Engineer: The target is a DUF4065 domain-containing protein from Candidatus Aenigmatarchaeota archaeon.

Target sequence: MGGILSINKKVLIYVIKKLRERRSFYGKLQVMKLMFLIDHFDVESKILTKNSFLGNEYIIYHFGPFSFEVSEEYDRIKDEELKNEVKLEEKIKEKVDLIIENFGKFNGWTLQEKCMKMLGISIEEKYKFMGLKISEIVKN

Starting minibinder sequence: MSAPEIQDAAIQRVVRYVYRSLKRGEPGAIYGAEKFLEFHKDTEPSPEGKELIRALRELLEEVKRRQ

Predicted starting complex, target first:
Amino acid sequence: MGGILSINKKVLIYVIKKLRERRSFYGKLQVMKLMFLIDHFDVESKILTKNSFLGNEYIIYHFGPFSFEVSEEYDRIKDEELKNEVKLEEKIKEKVDLIIENFGKFNGWTLQEKCMKMLGISIEEKYKFMGLKISEIVKN
Amino acid sequence: MSAPEIQDAAIQRVVRYVYRSLKRGEPGAIYGAEKFLEFHKDTEPSPEGKELIRALRELLEEVKRRQ
């Protein structure tokens, strides 16, 4: 290991460390939803955006918005990497901090509910949308 | 449609997404295909779903050989 970290890995490490500092780290489901919100939620206007801020692609999956790329990056994080300080570009850090401030207190199941509500998809409708890209669902 | 039919159609959409991602060489595609196949190893899909999963497995093996 020891190579250049991808932006996703830097953001993931930063998010995990911040959630641990706040004693609100609840696991992968939580972090996946926070990454989705970083990519697609505008805190000021309170709407989902069609464009992905970090460029990750999400589909509706078993537990709401999900990215295979983000999931792989998450699973590959090693414990020693979580000890490292990561430096984020200012615009990225501002967005990430704002999402954590607004949503970092919620566990993954609560975030799943919030994300599905933002998408306008009820629990009964989930399987009708499963496999579809978020960019095809979001209208704004 | 019945609940099992809706769920089978959902599985088919996910398989098609993963297959396309894998064919295009998109980030996370190999990981995604492997995780999808593991998650659904005990799922009893429709005949159509079985064909799609078989095609996905064949493409995954081909792509991994090229690595």
């Amino acid at each position: 290991m020891g190579g250049i970290l991808s932006i996703n890995k830097k953001v993931l490490i930063y998010v995990i460390k911040k959630l641990r500092e706040r004693r609100s780290f609840y696991g992968k489901l939580q972090v996946m939803k926070l990454m989705f919100l970083i990519d697609h939620f505008d805190v000021e206007s309170k709407i989902l955006t069609k464009n992905s801020f970090l460029g990750n692609e999400y589909i509706i999956y078993h537990f709401g918005p999900f990215s295979f790329e983000v999931s792989e990056e998450y699973d590959r994080i090693k414990d020693e990497e979580l000890k490292n300080e990561v430096k984020l570009e200012e615009k990225i850090k501002e967005k990430v901090d704002l999402i954590i401030e607004n949503f970092g207190k919620f566990n993954g199941w609560t975030l799943q509910e919030k994300c599905m509500k933002m998408l306008g998809i009820s629990i009964e409708e989930k399987y009708k949308f499963m496999g579809l890209k978020i960019s095809e669902i979001v209208k704004n | 449609m019945s609940a099992p039919e809706i769920q089978d159609a959902a599985i088919q959409r996910v398989v098609r997404y993963v297959y396309r991602s894998l064919k295009r060489g998109e980030p996370g595609a190999i990981y995604g295909a492997e995780k999808f196949l593991e998650f659904h190893k005990d799922t009893e899909p429709s005949p159509e779903g079985k064909e799609l999963i078989r095609a996905l497995r064949e493409l995954l093996e081909e792509v991994k050989r090229r690595q």

Analyst: Every structure and binding outcome here is computed from modeled complexes, not measured.

Engineer: Does I6F+G28L+F36V+H40D cost us anything in binding to the target?

Analyst: Yes, predicted binding falls sharply, so the starting design remains our reference. There, binder Ile6 rests against target Tyr127, binder Gly28 grazes target Phe68, Glu69 and Glu72, and binder Phe36 and His40 lie near target Tyr61. The new design has no reliable placement on the target, and no single change can be blamed.

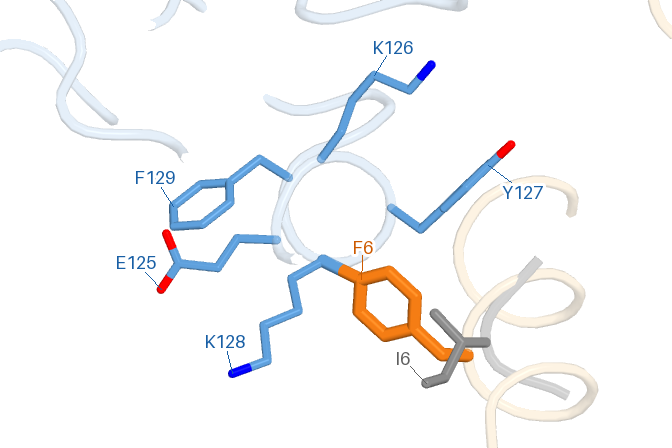
I6F is shown near target Tyr127 and Lys128, with the old side chain gray, the new one orange and target residues blue. Each close-up shows one of several predicted models, with close polar atoms joined by dashes; the text goes by what most predictions agree on, which may be fewer bonds.

Engineer: Tell me whether A10L+Y17T+G28A+F39I raises, lowers or preserves binding.

Analyst: It lowers predicted binding greatly. In the reference, Tyr17 on the binder's first helix hydrogen-bonds to target Glu57 and lies against target Ile59, Phe68 and Lys133. Threonine probably cannot span that surface, but the other changes may contribute, and the new contacts are uncertain.

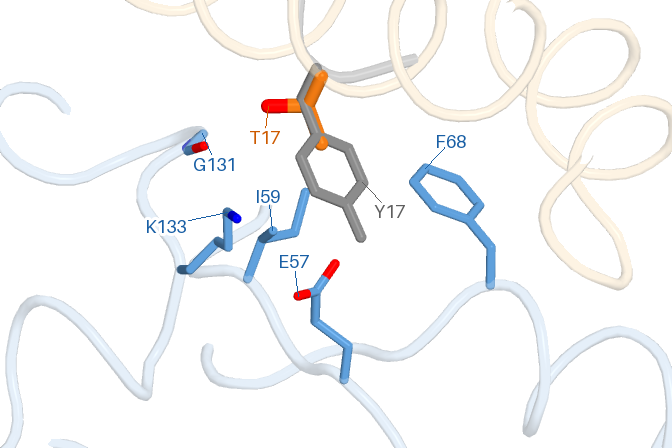
Y17T is overlaid on the reference pose beside target Glu57, Ile59, Phe68 and Lys133.

Engineer: If we adopt I6N+P27N+G32M+F39Q, is it worth keeping?

Analyst: No, predicted binding declines steeply, with no dependable bound arrangement. Binder Ile6, Pro27 and Phe39 normally meet target Tyr127, Glu69 and His62, respectively, and all become polar amides. Methionine also adds bulk where binder Gly32 skims target Phe68. Either lost packing or crowding could be responsible.

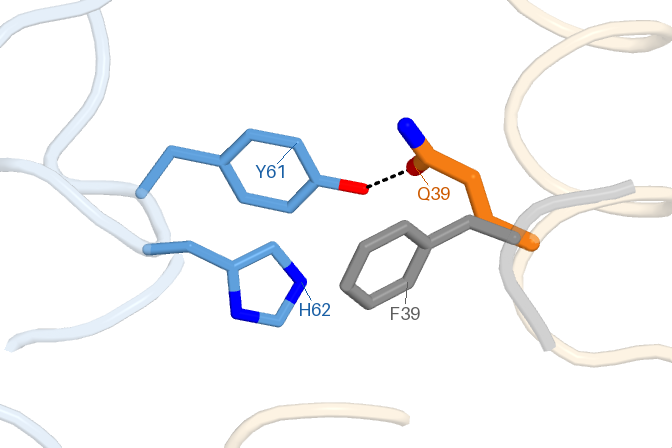
F39Q is shown with target Tyr61 and His62.

Engineer: What happens to binding if we go with Q7H+R13Y+Y17H?

Analyst: It is predicted to get much weaker. In the reference, binder Gln7 touches target Tyr127, and binder Arg13 hydrogen-bonds to the backbone of target Tyr127, Lys128 and Met130. Tyrosine is unlikely to reproduce that network, and binder His17 may fall short of target Glu57. The new complex is too uncertain to confirm either idea.

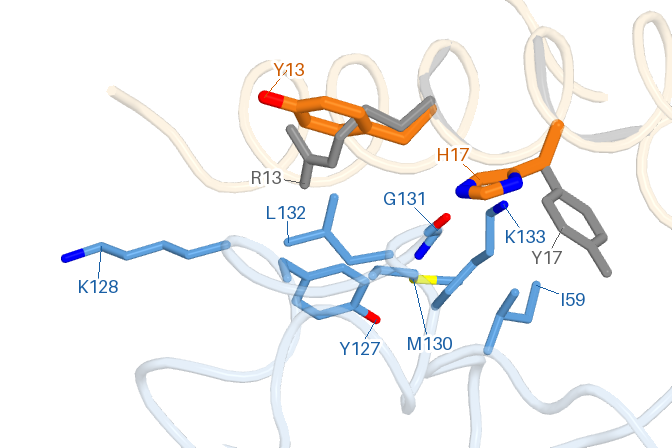
Y17H and R13Y are overlaid on the reference pose near target Ile59, Tyr127, Lys128, Met130 and Lys133.

Engineer: True or false: with I6Y+R13N+V18M, the binder no longer binds as well as the reference.

Analyst: True, it is expected to bind far less well, and its position is unresolved. Asparagine probably lacks binder Arg13's reach to the target backbone. However, the larger replacements for binder Ile6 and Val18 could also disturb their respective contacts with target Tyr127 and Phe68.

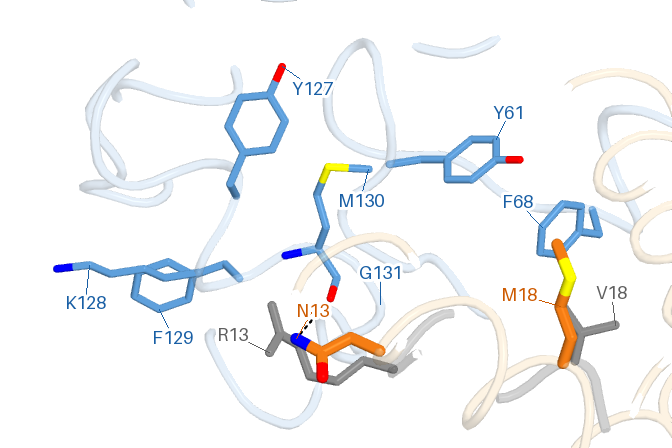
R13N and V18M are shown with target Phe68, Tyr127, Lys128 and Met130.

Engineer: Does A10E cost us any binding?

Analyst: Yes, the predicted loss is large, and no convincing complex emerges. Binder Ala10, on the first helix, tucks its methyl group against target Tyr127 and Met130. A longer, charged side chain probably fits poorly between these largely nonpolar neighbors, where it would have to shed water.

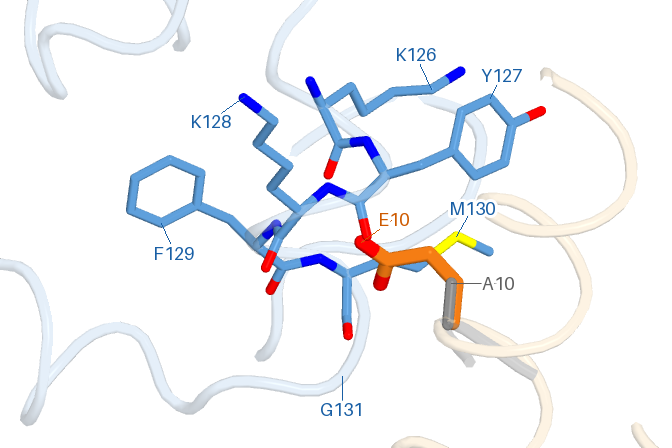
A10E is overlaid on the reference pose beside target Tyr127 and Met130.

Engineer: Does F39Y raise, lower or preserve binding?

Analyst: It lowers computed binding severely. Phe39, on the binder's second helix, leans against target His62. Tyrosine keeps the ring and adds only a hydroxyl, which may lack room or a hydrogen-bond partner. With no trustworthy new pose, the contacts leave the size of this loss unexplained.

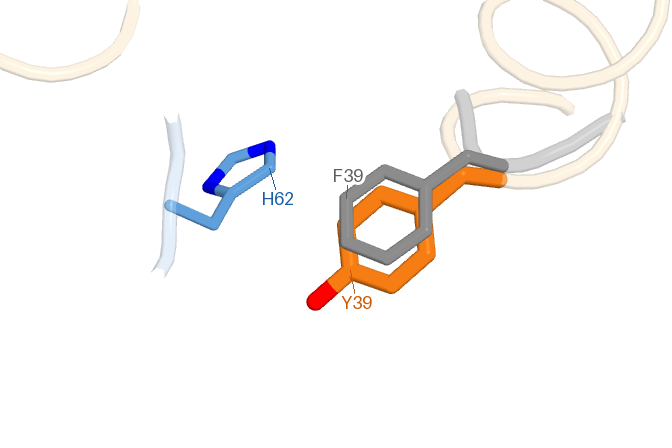
F39Y is overlaid on the reference pose next to target His62.

Engineer: Would R13V be worth keeping for binding purposes?

Analyst: No, modeled binding declines drastically, and the binder has no clear placement. This design isolates binder Arg13. Valine's short hydrocarbon side chain cannot donate hydrogen bonds to the backbone of target Tyr127, Lys128 and Met130, which suggests that those bonds anchor the first helix.

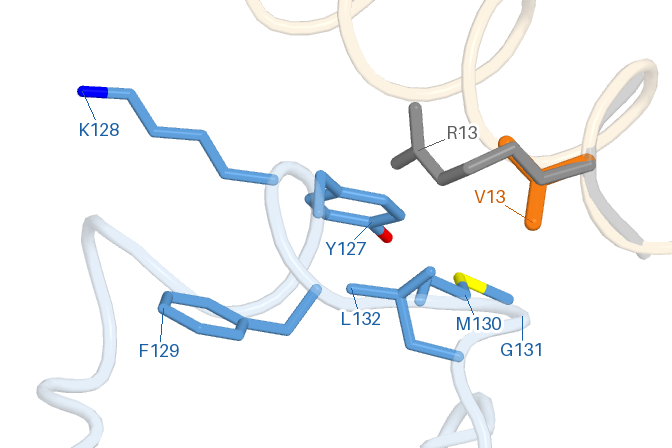
R13V is overlaid on the reference pose beside target Tyr127, Lys128 and Met130.

Engineer: What happens if we go with I6P+R13N+P27L+Y31S?

Analyst: Predicted binding gets much weaker, leaving no credible pose. Besides Arg13, the binder gives up Tyr31, which hydrogen-bonds to target Ser71 and Asp75 and rests on target Glu72. Proline may also distort the first helix, while leucine alters the binder loop facing target Glu69. These effects cannot be separated here.

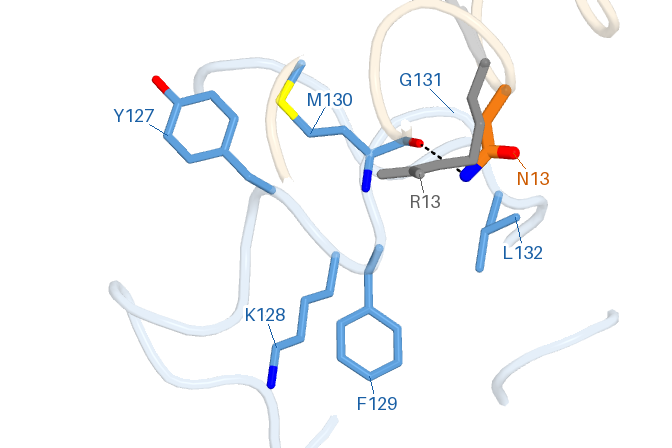
R13N is shown near target Tyr127, Lys128 and Met130.

Engineer: True or false: V14H leaves the binder binding less well than the reference.

Analyst: True, far less well in the prediction. Binder Val14 sits midway along the first helix, against target Tyr61 and Met130. Histidine's contacts cannot be assigned, but its larger, polar ring probably suits this hydrophobic patch less than compact valine does.

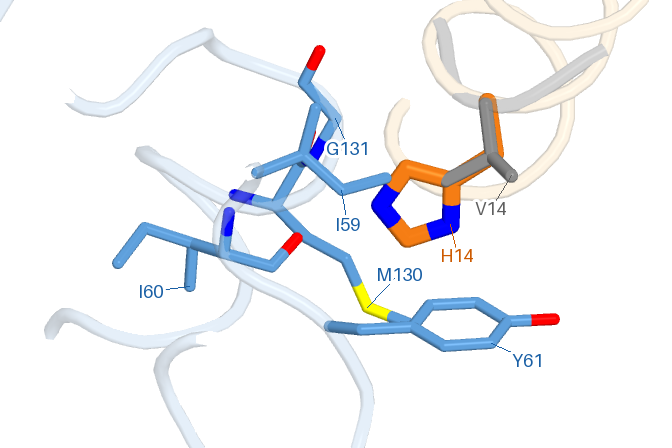
V14H is overlaid on the reference pose among target Ile59, Tyr61 and Met130.

Engineer: Does I6E cost us anything in binding?

Analyst: No, it gains predicted binding and becomes the reference. Near the start of the first helix, binder Ile6 contacts target Tyr127. Glu6 keeps that contact and also reaches target Lys128. A negative charge near the lysine plausibly helps, although the model shows packing and no salt bridge.

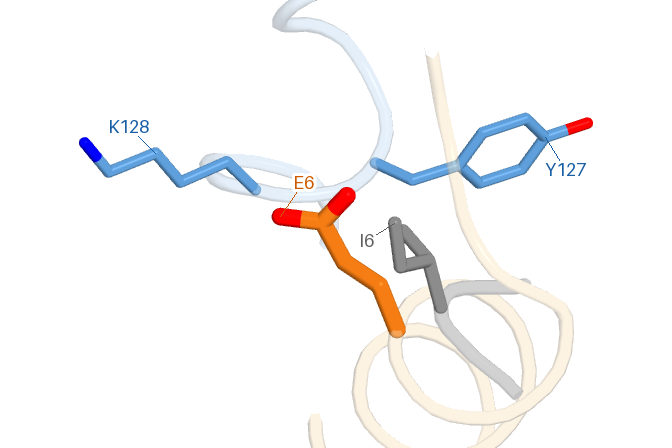
I6E is shown beside target Tyr127 and Lys128.

Engineer: Tell me whether Q7R+G32F+F36L+F39I raises, lowers or preserves binding.

Analyst: It lowers predicted binding by a wide margin, with no reliable docking. A ring replacing binder Gly32 could crowd target Phe68, while binder positions 36 and 39 lose their rings near target Tyr61 and His62. Binder Arg7 also brings charge beside target Tyr127. Any of these could contribute.

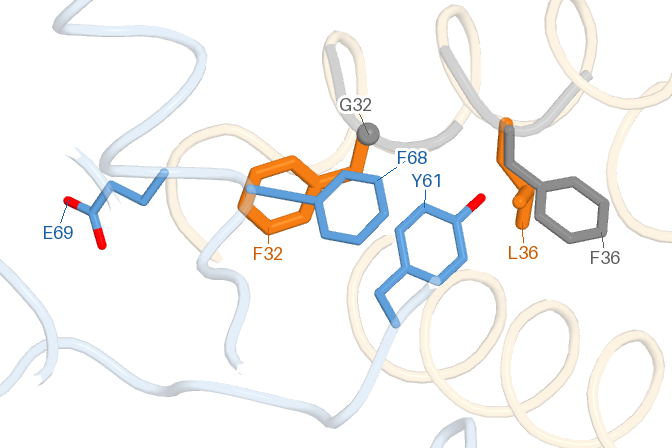
G32F and F36L are shown with target Tyr61, Phe68 and Glu69.

Engineer: If we adopt E6W, is it worth keeping?

Analyst: No, expected binding declines sharply, so binder Glu6 stays. Tryptophan still touches target Lys128 but loses target Tyr127, and the negative charge is gone. Touching the lysine is apparently not enough, and a flexible acid seems to fit here better than a bulky ring.

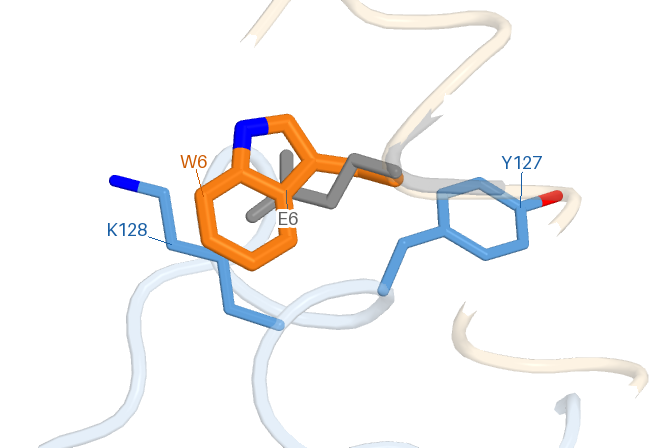
E6W is shown beside target Tyr127 and Lys128.

Engineer: What happens to binding with Y31T?

Analyst: It gets much weaker in the prediction. In the current reference, Tyr31 on the binder's second helix hydrogen-bonds to target Lys28, Ser71 and Asp75. Threonine reaches only target Glu72, through packing and a hydrogen bond. The binder's Gly28 backbone also gains a bond to that glutamate, and binder Lys35 forms a salt bridge with target Asp75 while approaching the like-charged target Lys28. Those gains apparently cannot replace tyrosine's reach.

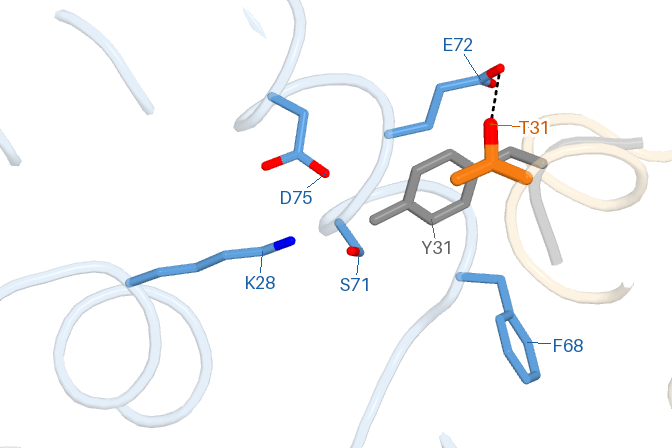
Y31T is shown with target Lys28, Ser71, Glu72 and Asp75.

Engineer: True or false: with Y31F, the binder no longer binds as well as the reference.

Analyst: True, it is predicted to bind less well. Phenylalanine still lies against target Ser71 and Glu72, but the hydrogen bonds disappear with the hydroxyl. The loss is milder than with threonine, suggesting that both the ring and the hydroxyl contribute. Binder Tyr31 stays.

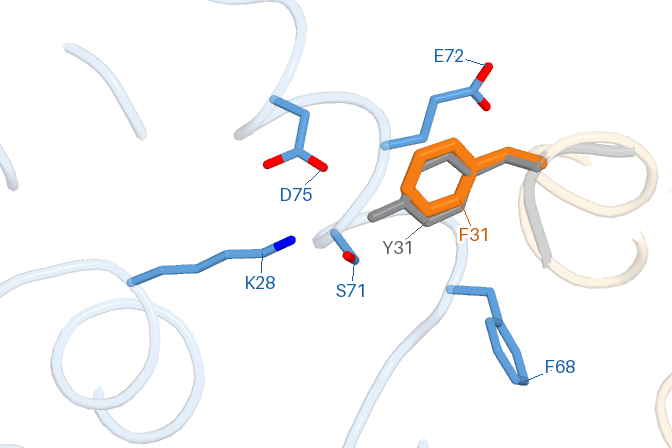
Y31F is shown with target Lys28, Ser71, Glu72 and Asp75.

Engineer: Does V18L cost us any binding?

Analyst: No, computed binding improves, and the change joins I6E in the reference. Both side chains reach from the binder's first helix to target Phe68. The partner is unchanged, so the reason is uncertain, but leucine's extra length may let it sit more snugly against the ring.

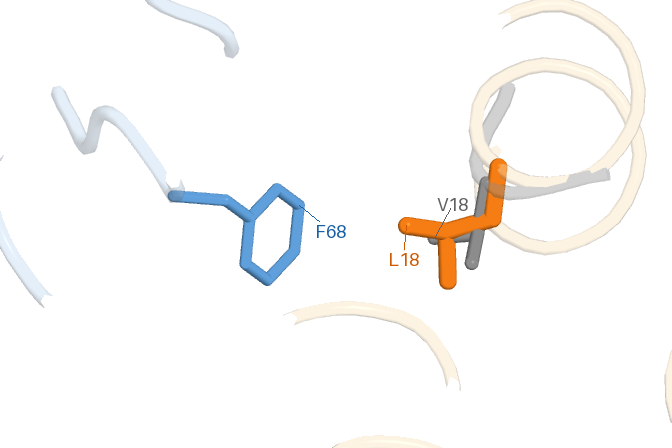
V18L is shown next to target Phe68.

Engineer: Does Q7L+A9L+A10G raise, lower or preserve binding?

Analyst: It raises predicted binding, and this design becomes the reference. Binder Leu7 keeps glutamine's contact with target Tyr127 and adds target Met130. Binder Gly10 only brushes the surface that alanine rests on, and position 9 has no persistent target contact either way. Elsewhere, binder Val14 gains target Ile59, and binder His40 hydrogen-bonds to target His62. The helices may settle differently, but no single change can take the credit.

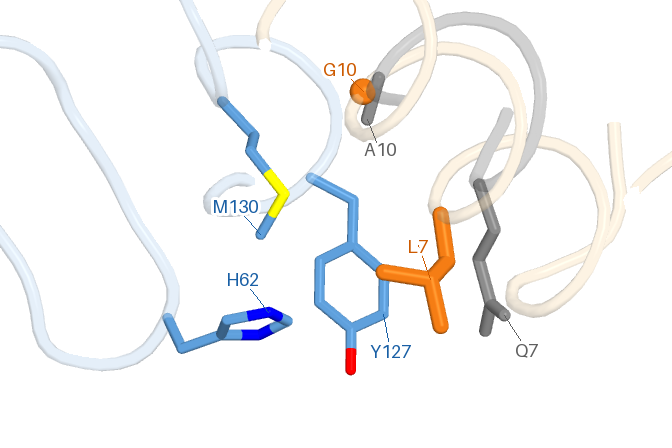
A10G and Q7L are shown with target His62, Tyr127 and Met130.

Engineer: Would L56V be worth keeping for binding purposes?

Analyst: No, predicted binding declines heavily, and the complex becomes uncertain. Leu56 is on the binder's third helix and has no lasting contact with the target, so the interface does not explain this. Valine is shorter and less favorable in helices, and may weaken the fold that supports the binding face.

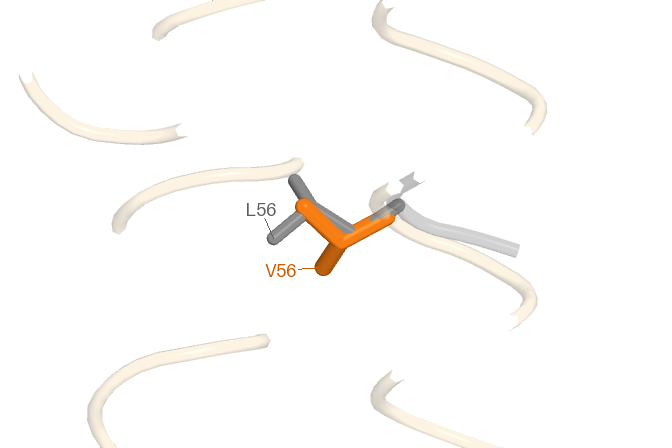
L56V is shown with no target residue close enough to draw.

Engineer: What happens if we go with I11L+S21M+G25N+E26R?

Analyst: Predicted binding improves, and these changes enter the reference. Binder Leu11 rests against target Met130, which isoleucine only grazes, and binder Met21 reaches target Phe68, where serine has no steady contact. In the binder's loop, Glu26 sits near the like-charged target Glu57, whereas Arg26 forms a salt bridge with it. Binder position 25 remains without a regular partner. Added packing and charge pairing both plausibly help, though neither is isolated.

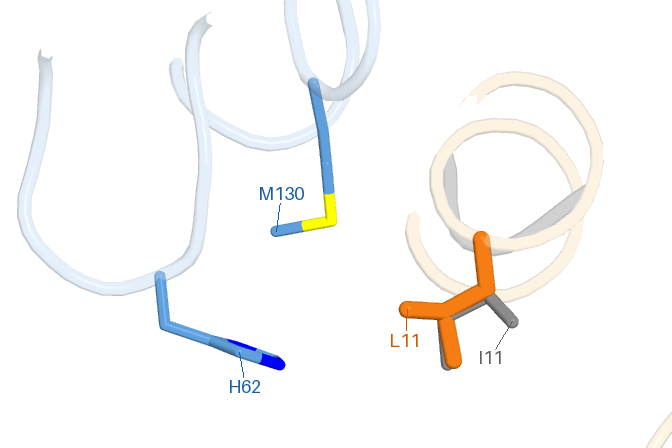
I11L is shown with target His62 and Met130.

Engineer: Which design is best overall?

Analyst: The one carrying I6E+Q7L+A9L+A10G+I11L+V18L+S21M+G25N+E26R. It is predicted to bind far better than the start, with a confidently modeled interface.

Final sequence: MSAPEELDLGLQRVVRYLYRMLKRNRPGAIYGAEKFLEFHKDTEPSPEGKELIRALRELLEEVKRRQ

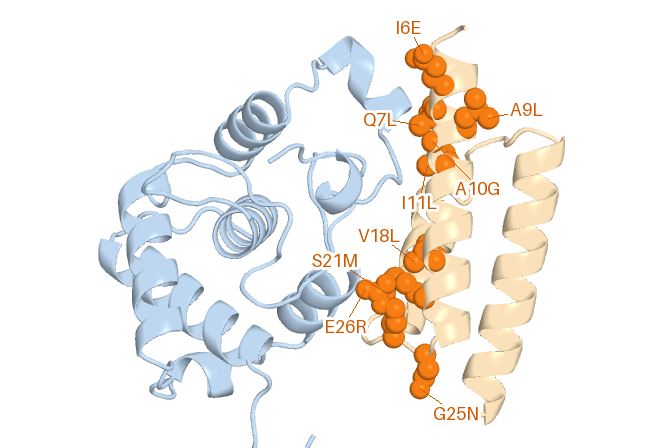
The whole final complex shows the target in pale blue and the binder in pale orange, with side chains that differ from the start as orange spheres.

Engineer: What does this target want from a binder?

Analyst: The predictions favor a first helix with a hydrophobic face. Binder Leu7, Leu11 and Val14 gather around target Met130, while binder Leu18 and Met21 cover target Phe68. A small residue suits binder position 10. On the second helix, binder Phe39 and His40 meet target His62.

They also favor well-placed polar groups: binder Arg13 for the backbone of target Tyr127, Lys128 and Met130, and binder Tyr31 for target Lys28, Ser71 and Asp75. Binder Glu6 suits the neighborhood of target Lys128, and binder Tyr17 and Arg26 engage target Glu57. Among the retained changes, only I6E and V18L show a predicted benefit on their own, and the case for Tyr17 rests on its contacts and on combined changes.

In the binder, the predictions argue against replacing Arg13 or Tyr31, and against tryptophan at 6, glutamate at 10, histidine at 14 or tyrosine at 39. They also favor keeping Leu56, which may support the interface without being part of it.